# Design review: a nanobody against a Spiroplasma HNH protein

The target is a Spiroplasma protein containing an HNH endonuclease signature motif, and the sequence used may be one domain of it.

Target sequence: MIRRKKWEKHEKEKIWNNYTKKMNSSFKGLSEFWTLNVQAPCPWCCLPMIKGAYQGEQPTSAFVWNIDHIDGNSSNNNWQNLQPMHVECNIKKD

Starting binder, a 118-residue nanobody: EVQLVESGGGVVQPGRSLRLSCAASGFTFSSYAMHWVRQAPGKGLEWIGNINTFGIPTYNPSLKSLVTISRDDSTNTLYLQMNSLRAEDTAIYYCARQERGIFILDYWGKGTLVTVSS

The predicted pose of the binder on its target:
């Protein structure tokens, strides 16, 4: 059985920054008004995630996120397949 | 086929209010987050906000006090209420559907023009 990858701080930062950068490039003009160094919309429910509120690093809150595998394959850790998602939304996705 | 048709645009005076509609067909409307986006003449796209499948809206912070997004899943209709309109709100207003589980707008309407002019 393949265990979930343990993410380092710099990897979590990269995944967040790549998500917000991809959002900017995919939605030119759409993301100019989000404060993406602080918060971004969850790809599932569209409600805010807070950059500093990674799962297990902050008290439980509505803003807590972890790493989602876009294709649903936890063995595919290509950075293009990774995005932040609310913990509860990630569970509901699968 | 997925279709999104915006309506309710036109010429309005500054300070007035306007409600835009987006009629959706060809998909299960209640299963998708929906977005409003606008484009002023000669400018890039500006995200106005969205509304998720639970009916909870999220707004561009600079527009939050001026707009309200709602949805009626029984009539497959998305709404944008705009208040205290200004000349800078002149734009083509689009509705768009968000792909499930990823922040990508996969289908767009043709837009409806709003002109705010005295």
């Amino acid at each position: 059985m393949i265990r979930r990858k343990k993410w380092e701080k710099h990897e979590k930062e990269k995944i967040w920054n790549n998500y917000t950068k991809k959002m900017n490039s995919s939605f030119k003009g759409l993301s100019e008004f989000w404060t993406l160094n602080v918060q971004a919309p969850c790809p599932w429910c569209c409600l805010p995630m807070i950059k500093g509120a990674y799962q297990g690093e902050q008290p439980t809150s509505a803003f807590v996120w972890n790493i989602d595998h876009i294709d649903g394959n936890s063995s595919n850790n290509n950075w293009q397949n990774l995005q932040p998602m609310h913990v509860e939304c990630n569970i509901k996705k699968d | 086929e997925v279709q999104l048709v915006e309506s309710g645009g036109g010429v309005v005076q500054p300070g007035r209010s306007l409600r835009l509609s987006c009629a959706a067909s060809g998909f299960t409307f209640s299963s998708y987050a929906m977005h409003w986006v606008r484009q002023a003449p000669g400018k890039g796209l500006e995200w106005i906000g969205n509304i998720n499948t639970f009916g909870i809206p999220t707004y561009n912070p600079s527009l939050k006090s001026l707009v309200t997004i709602s949805r009626d899943d029984s009539t497959n209709t998305l709404y944008l209420q705009m208040n205290s309109l200004r000349a800078e709100d002149t734009a083509i207003y689009y509705c768009a559907r968000q792909e499930r589980g990823i922040f990508i707008l996969d289908y767009w309407g043709k837009g409806t023009l709003v002109t705010v002019s005295s």

The site combines a helical stretch bearing Tyr19 and Leu30, the loop aromatics Phe27, Phe33 and Trp34, and the Pro41 to Leu47 segment, along with Ile70 and Gln83. The binder meets it with CDR2, CDR3 and part of its framework. Numbering is sequential along each chain.

All structures and effects on binding are computed, not measured. Each variant is compared with the parent, the best design up to that point.

## 1. Ala33→Tyr

The model suggests that Ala33→Tyr leaves affinity for the target far lower than before. In the parent, this CDR1 alanine just grazes target Cys46, while the variant has no reliable pose. There is probably too little room for a phenol ring, and alanine stays.

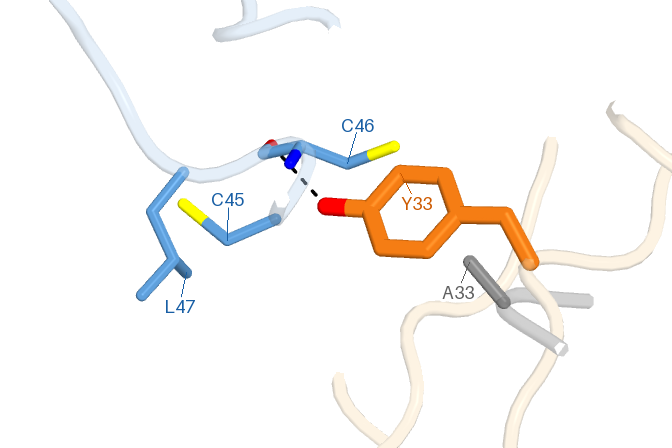
Ala33→Tyr, with the old side chain in gray, the new one in orange, and target Cys45, Cys46 and Leu47 in blue. Dashes in these pictures mark polar contacts in a single prediction; a bond that most other predictions lack is treated as absent in the text.

## 2. Ile102→Glu

The Ile102→Glu variant is predicted to bind about as strongly as the parent. Either side chain at this CDR3 position rests against target Ile70, suggesting that glutamate's methylenes can stand in for isoleucine. Elsewhere, gains accompany losses: binder Leu45, for example, adds a backbone hydrogen bond with target Lys28, while binder Phe103 leaves target Phe27. The change is not kept.

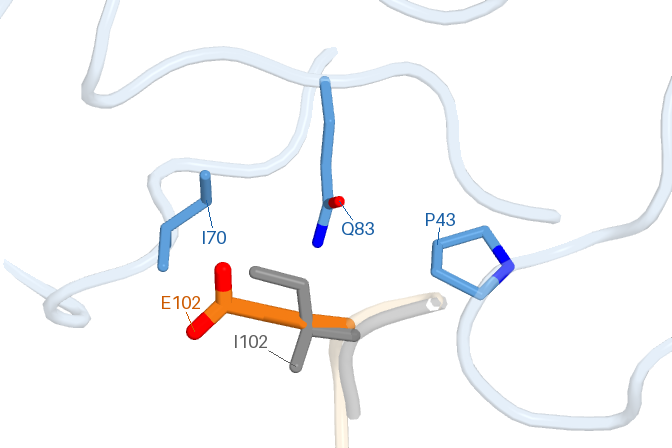
Ile102→Glu beside target Pro43, Ile70 and Gln83.

## 3. Thr58→Ala

Should the binder carry Thr58→Ala, its affinity is expected to fall. This CDR2 threonine lies against target Trp34 and hydrogen-bonds to the backbone of target Cys46. Alanine lacks the hydroxyl and offers less packing surface, but the variant's pose is too uncertain to show which loss matters. The parent stands.

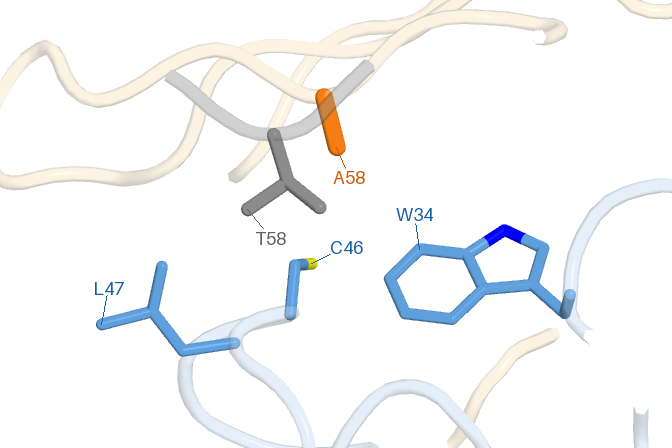
Thr58→Ala with target Trp34, Cys46 and Leu47.

## 4. Asn52→Met/Ile102→Phe/Phe103→Leu

Introducing Asn52→Met/Ile102→Phe/Phe103→Leu is predicted to lower binding sharply. In the parent, CDR2 Asn52 hydrogen-bonds to the backbone of target Cys45, Ile102 meets target Ile70, and CDR3 Phe103 nestles among target Tyr19, Phe27, Pro41 and Pro43. The variant cannot be placed with confidence and is dropped. Losing the amide or the ring at 103 could be costly, but neither change is isolated here.

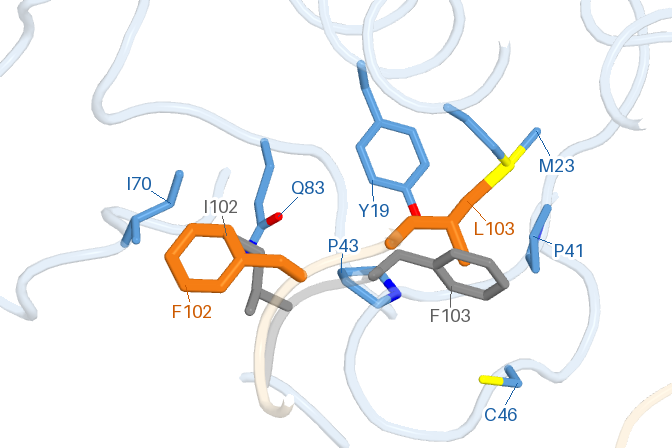
Ile102→Phe and Phe103→Leu among target residues including Tyr19, Pro41, Pro43 and Ile70.

## 5. Ile102→Arg

According to the model, Ile102→Arg leaves affinity higher than before. Arginine keeps the contact with target Ile70, probably through its long aliphatic stem. Binder Leu45 gains a backbone hydrogen bond with target Lys28, Trp108 reaches target Phe27, Phe103 trades target Phe27 for Leu30, and Asn60 leaves target Phe33. Several of these shifts also occur with glutamate, so they do not fully explain the gain. This variant becomes the parent.

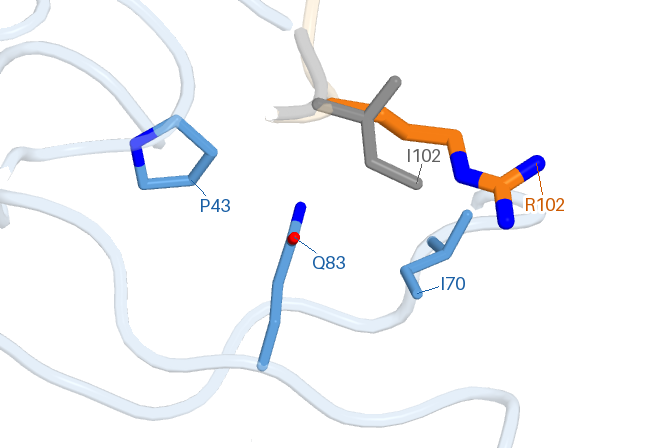
Ile102→Arg next to target Pro43, Ile70 and Gln83.

## 6. Asn50→Glu/Phe54→Trp/Arg102→Pro

The Asn50→Glu/Phe54→Trp/Arg102→Pro variant is computed to bind far less strongly than the parent. In the parent's CDR2, Asn50 sits against target Cys46 and Phe54 brushes target Lys92, while Arg102 in CDR3 meets target Ile70. No dependable pose emerges for the variant. A buried charge, a larger ring or a proline-constrained loop could each be responsible, and none of the changes is kept.

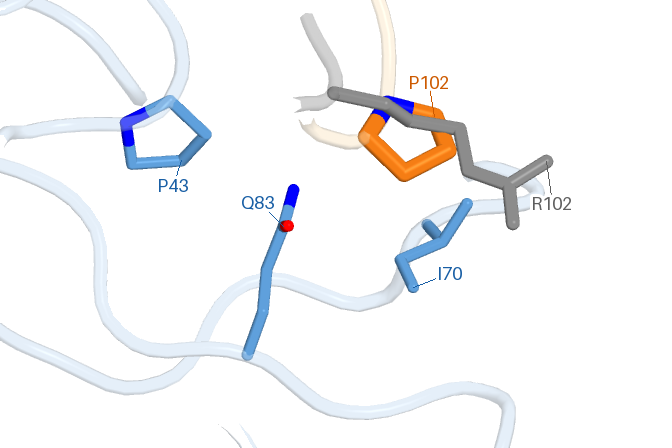
Arg102→Pro, laid onto the parent's pose, with target Pro43, Ile70 and Gln83.

## 7. Gly101→Ala

If the binder carries Gly101→Ala, its predicted affinity holds roughly steady. The backbone of this CDR3 residue still hydrogen-bonds to target Gln83, and alanine adds packing against target Trp44 and Lys93. A methyl group appears to fit without bringing a clear benefit, so glycine remains.

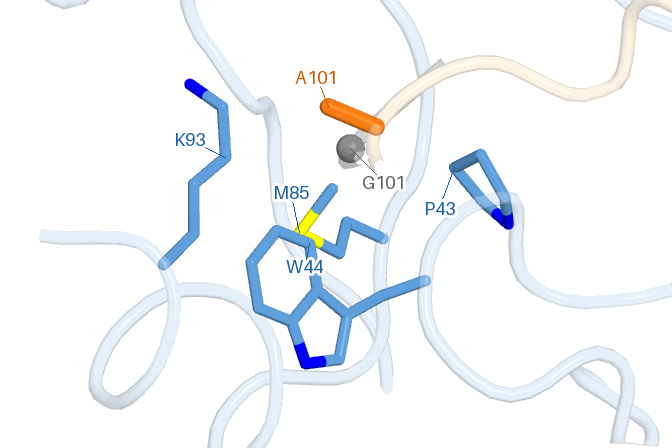
Gly101→Ala with target Pro43, Trp44, Met85 and Lys93.

## 8. Arg100→Phe

Introducing Arg100→Phe is expected to leave binding essentially intact. Both side chains at this CDR3 position lie against target Trp44, which suggests that the contact needs surface more than charge. The variant also brings binder Arg102 near the similarly charged target Lys22. It is not carried forward.

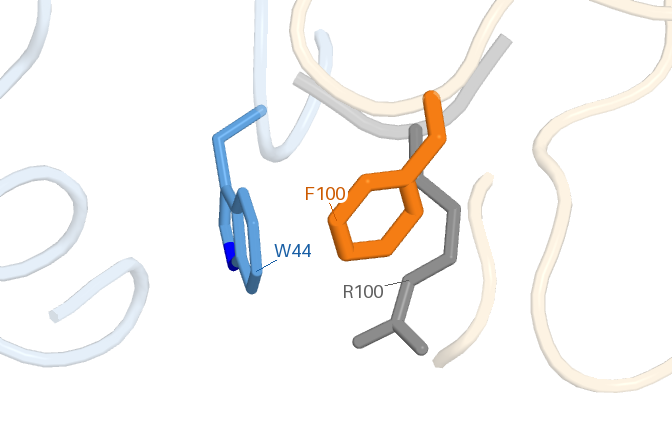
Arg100→Phe beside target Trp44.

## 9. Asn52→Asp

The model indicates that Asn52→Asp leaves affinity much lower. The parent's amide hydrogen-bonds to the backbone of target Cys45, whereas the variant has no trustworthy pose. Aspartate is nearly the same shape, so the likely problem is chemical: its charged side chain cannot donate a hydrogen bond. Asparagine stays.

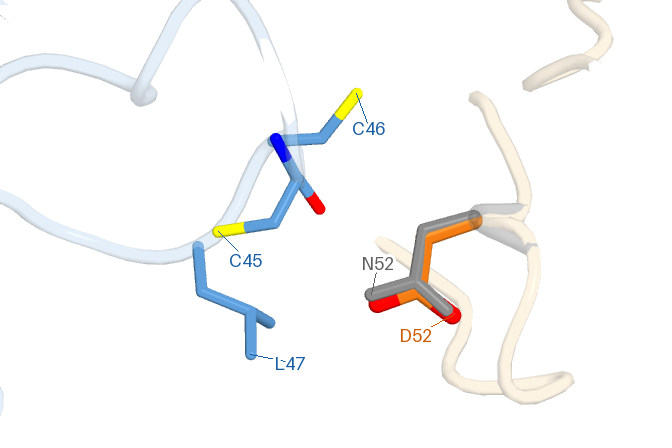
Asn52→Asp, superimposed on the parent's pose, with target Cys45, Cys46 and Leu47.

## 10. Phe103→Tyr

Assessed for binding, the Phe103→Tyr variant is predicted to hold the target more strongly than the parent does. Both rings contact target Tyr19, Met23, Leu30, Pro41, Pro43 and Cys46, and binder Trp108 loses its contact with target Phe27. Tyrosine preserves the aromatic fit in this largely nonpolar pocket, but the contacts do not explain why its hydroxyl helps. The new parent carries Arg102 and Tyr103.

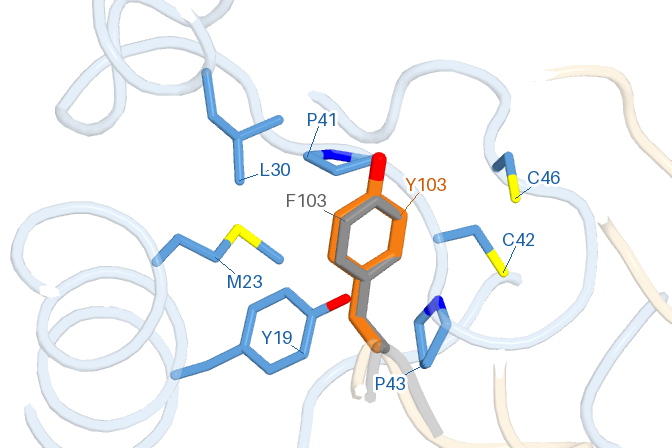
Phe103→Tyr among target residues including Tyr19, Met23, Leu30, Pro41 and Pro43.

## 11. Asn52→Trp

Should the binder carry Asn52→Trp, its modelled affinity falls steeply. A bulky indole replaces the small amide that bonds to the backbone of target Cys45, and the model cannot settle on a complex. Tryptophan probably cannot reproduce that bond and may crowd the target. The parent is retained.

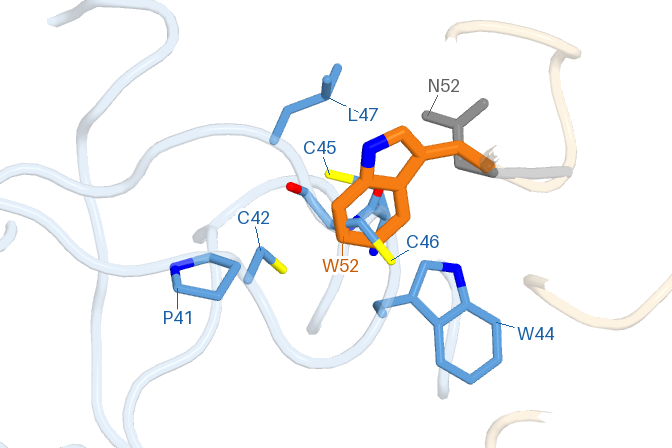
Asn52→Trp, laid onto the parent's pose, near target Trp44, Cys45, Cys46 and Leu47.

## 12. Arg102→His

Introducing Arg102→His lowers predicted binding. Histidine touches target Ile70 as arginine does, and binder framework residues Val37 and Trp108 even gain contact with target Phe27. The contacts do not account for the decline, a reminder that added contacts need not mean a better design. The parent keeps arginine.

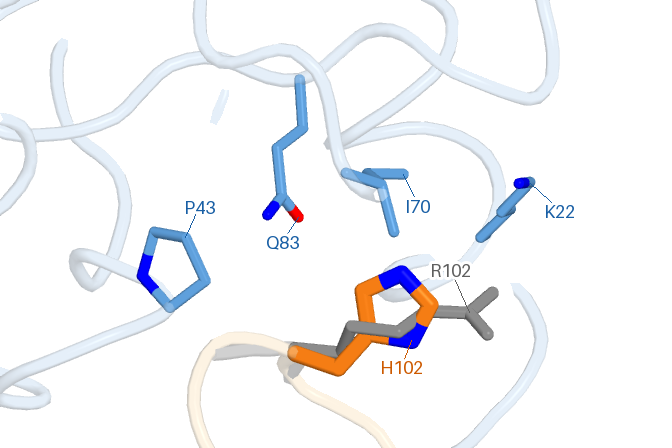
Arg102→His with target Lys22, Pro43, Ile70 and Gln83.

## 13. Asn52→Thr

The model suggests that Asn52→Thr leaves affinity far below the parent's. The variant yields no reliable structure and is set aside. Threonine is small, neutral and able to donate a hydrogen bond, so those properties seem insufficient. The bond to the backbone of target Cys45 may depend on the reach and geometry of asparagine's amide.

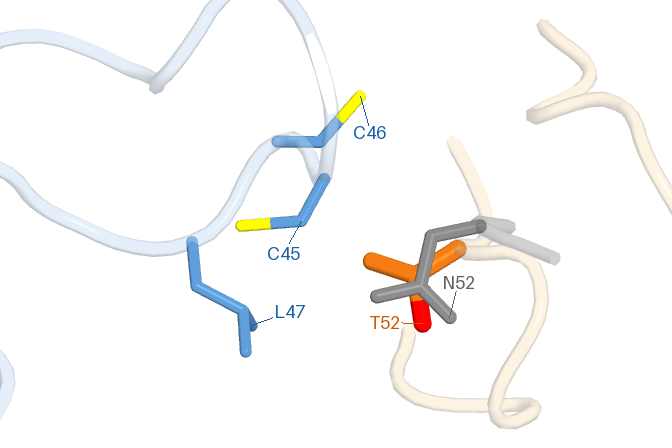
Asn52→Thr beside target Cys45, Cys46 and Leu47.

## 14. Asn50→Ile/Gln98→Ile/Leu105→Trp

The Asn50→Ile/Gln98→Ile/Leu105→Trp variant is predicted to bind much more weakly than the parent. Before the changes, Asn50 contacts target Cys46, while in CDR3 Gln98 hydrogen-bonds to the backbone of target Pro43 and Leu105 lies against target Phe27. Afterwards the pose is uncertain. Isoleucine cannot make glutamine's side-chain bond and tryptophan demands more room, but their effects cannot be separated from the change at 50. The parent is unchanged.

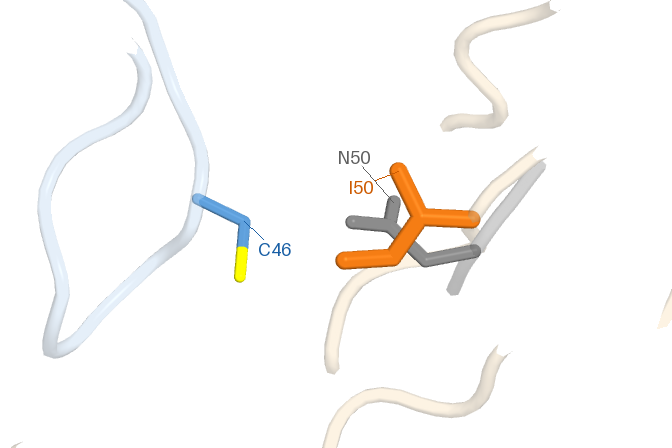
Asn50→Ile next to target Cys46.

## 15. Tyr103→Asp

If the binder carries Tyr103→Asp, its affinity is expected to drop greatly. Tyrosine occupies the pocket between the target's helical stretch and its Pro41 and Pro43, while the variant cannot be placed reliably. Aspartate would probably leave much of that space empty and put a charge among nonpolar groups. Tyrosine stays.

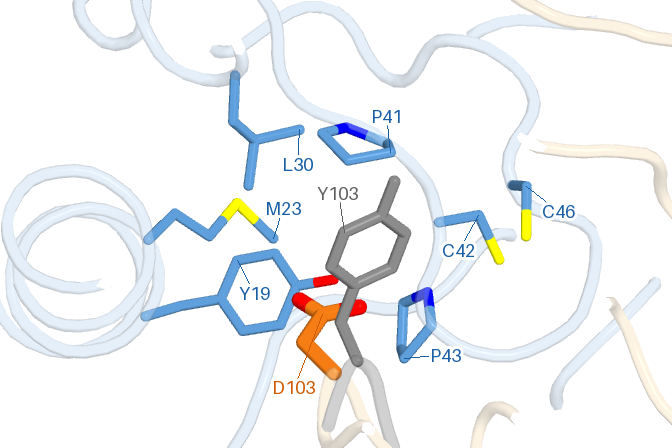
Tyr103→Asp, overlaid on the parent's pose, among target Tyr19, Met23, Leu30, Pro41 and Pro43.

## 16. Tyr103→Leu

Introducing Tyr103→Leu is computed to lower binding severely. Leucine is hydrophobic, yet it gives no convincing pose and is not kept. Together with the phenylalanine and aspartate results, this suggests that spanning the pocket from target Tyr19 to Cys46 takes a broad aromatic ring.

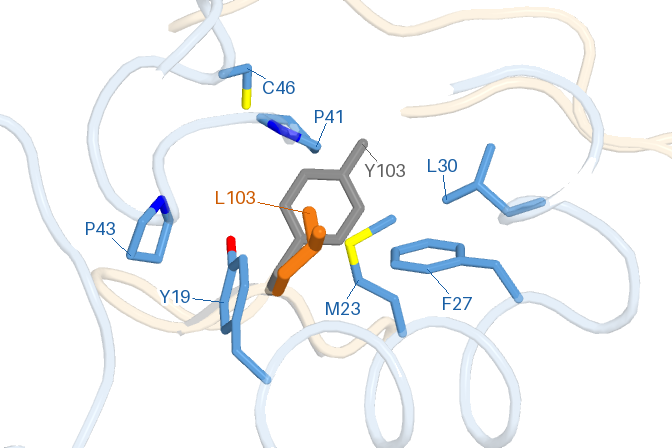
Tyr103→Leu with target residues including Tyr19, Met23, Phe27, Leu30 and Pro43.

## 17. Thr58→Val/Glu99→Lys/Arg102→Tyr

In the model, Thr58→Val/Glu99→Lys/Arg102→Tyr leaves affinity higher than before. In this parent, Thr58 only skims target Trp34, Cys46 and Leu47, whereas the similarly shaped but nonpolar valine packs against Trp34. CDR3 position 99 has no consistent target contact with either charge, and Tyr102 keeps arginine's contact with target Ile70.

In the binder's framework, Val37 and Leu45 gain target Phe27 and Trp47 gains target Trp34, while Pro61 loses target Phe33. Better coverage of these aromatics may explain the result, though no single change can be credited. All three pass into the new parent.

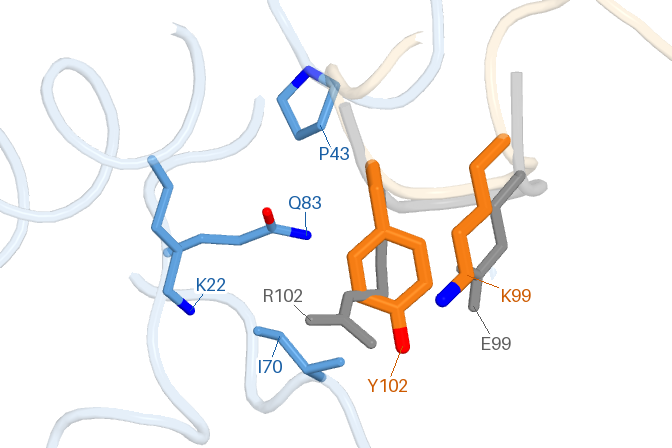
Arg102→Tyr and Glu99→Lys, shown with target Lys22, Pro43, Ile70 and Gln83.

## 18. Ala33→Gly

The Ala33→Gly variant is predicted to bind far less strongly than the parent. Its pose is unresolved, and alanine's faint contact with target Cys46 hardly explains so large a loss. Since tyrosine also fares badly, the methyl may fill a tight space or steady CDR1. Alanine is retained.

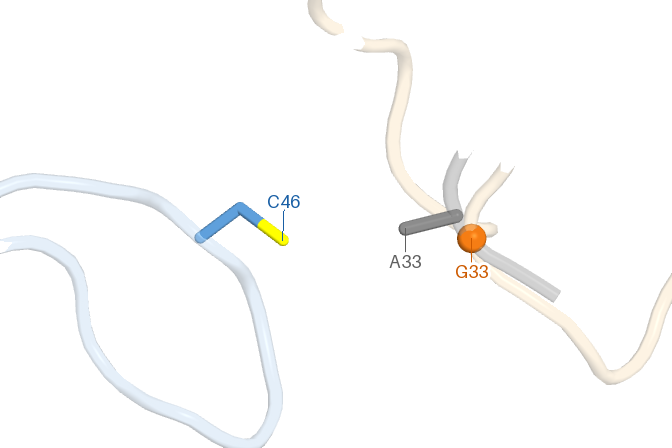
Ala33→Gly beside target Cys46.

## The best design and what the target favors

The best design is variant 17, which differs from the start by Thr58→Val/Glu99→Lys/Ile102→Tyr/Phe103→Tyr. Its predicted binding is far better than the starting design's, and its modelled interface is moderately confident.

Final sequence: EVQLVESGGGVVQPGRSLRLSCAASGFTFSSYAMHWVRQAPGKGLEWIGNINTFGIPVYNPSLKSLVTISRDDSTNTLYLQMNSLRAEDTAIYYCARQKRGYYILDYWGKGTLVTVSS

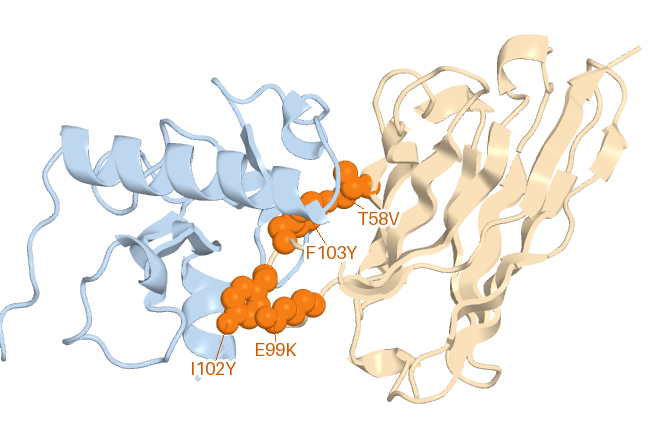
The whole final complex, with the target in pale blue, the binder in pale orange and the side chains that differ from the start as orange spheres.

The predictions favor an aromatic ring at binder position 103, tyrosine over phenylalanine, in the pocket formed by target Tyr19, Met23, Leu30, Pro41, Pro43 and Cys46. They also favor asparagine at 52, bonded to the backbone of target Cys45, and alanine at 33. Binder Gln98 and the backbone at 101 supply further hydrogen bonds, to target Pro43 and Gln83, although Gln98, like Asn50, is never changed alone.

Around this core, the best design covers target Phe27, Phe33 and Trp34 with mostly hydrophobic framework residues and a branched side chain at 58. The region from 100 to 102 is more forgiving: 100 accepts phenylalanine, 101 accepts alanine, and varied side chains at 102 reach target Ile70. There, arginine helps on its own, while tyrosine is supported only in combination.

The predictions argue against leucine or aspartate at 103, aspartate, threonine or tryptophan at 52, and glycine or tyrosine at 33, with smaller penalties for alanine at 58 and for histidine in place of arginine at 102.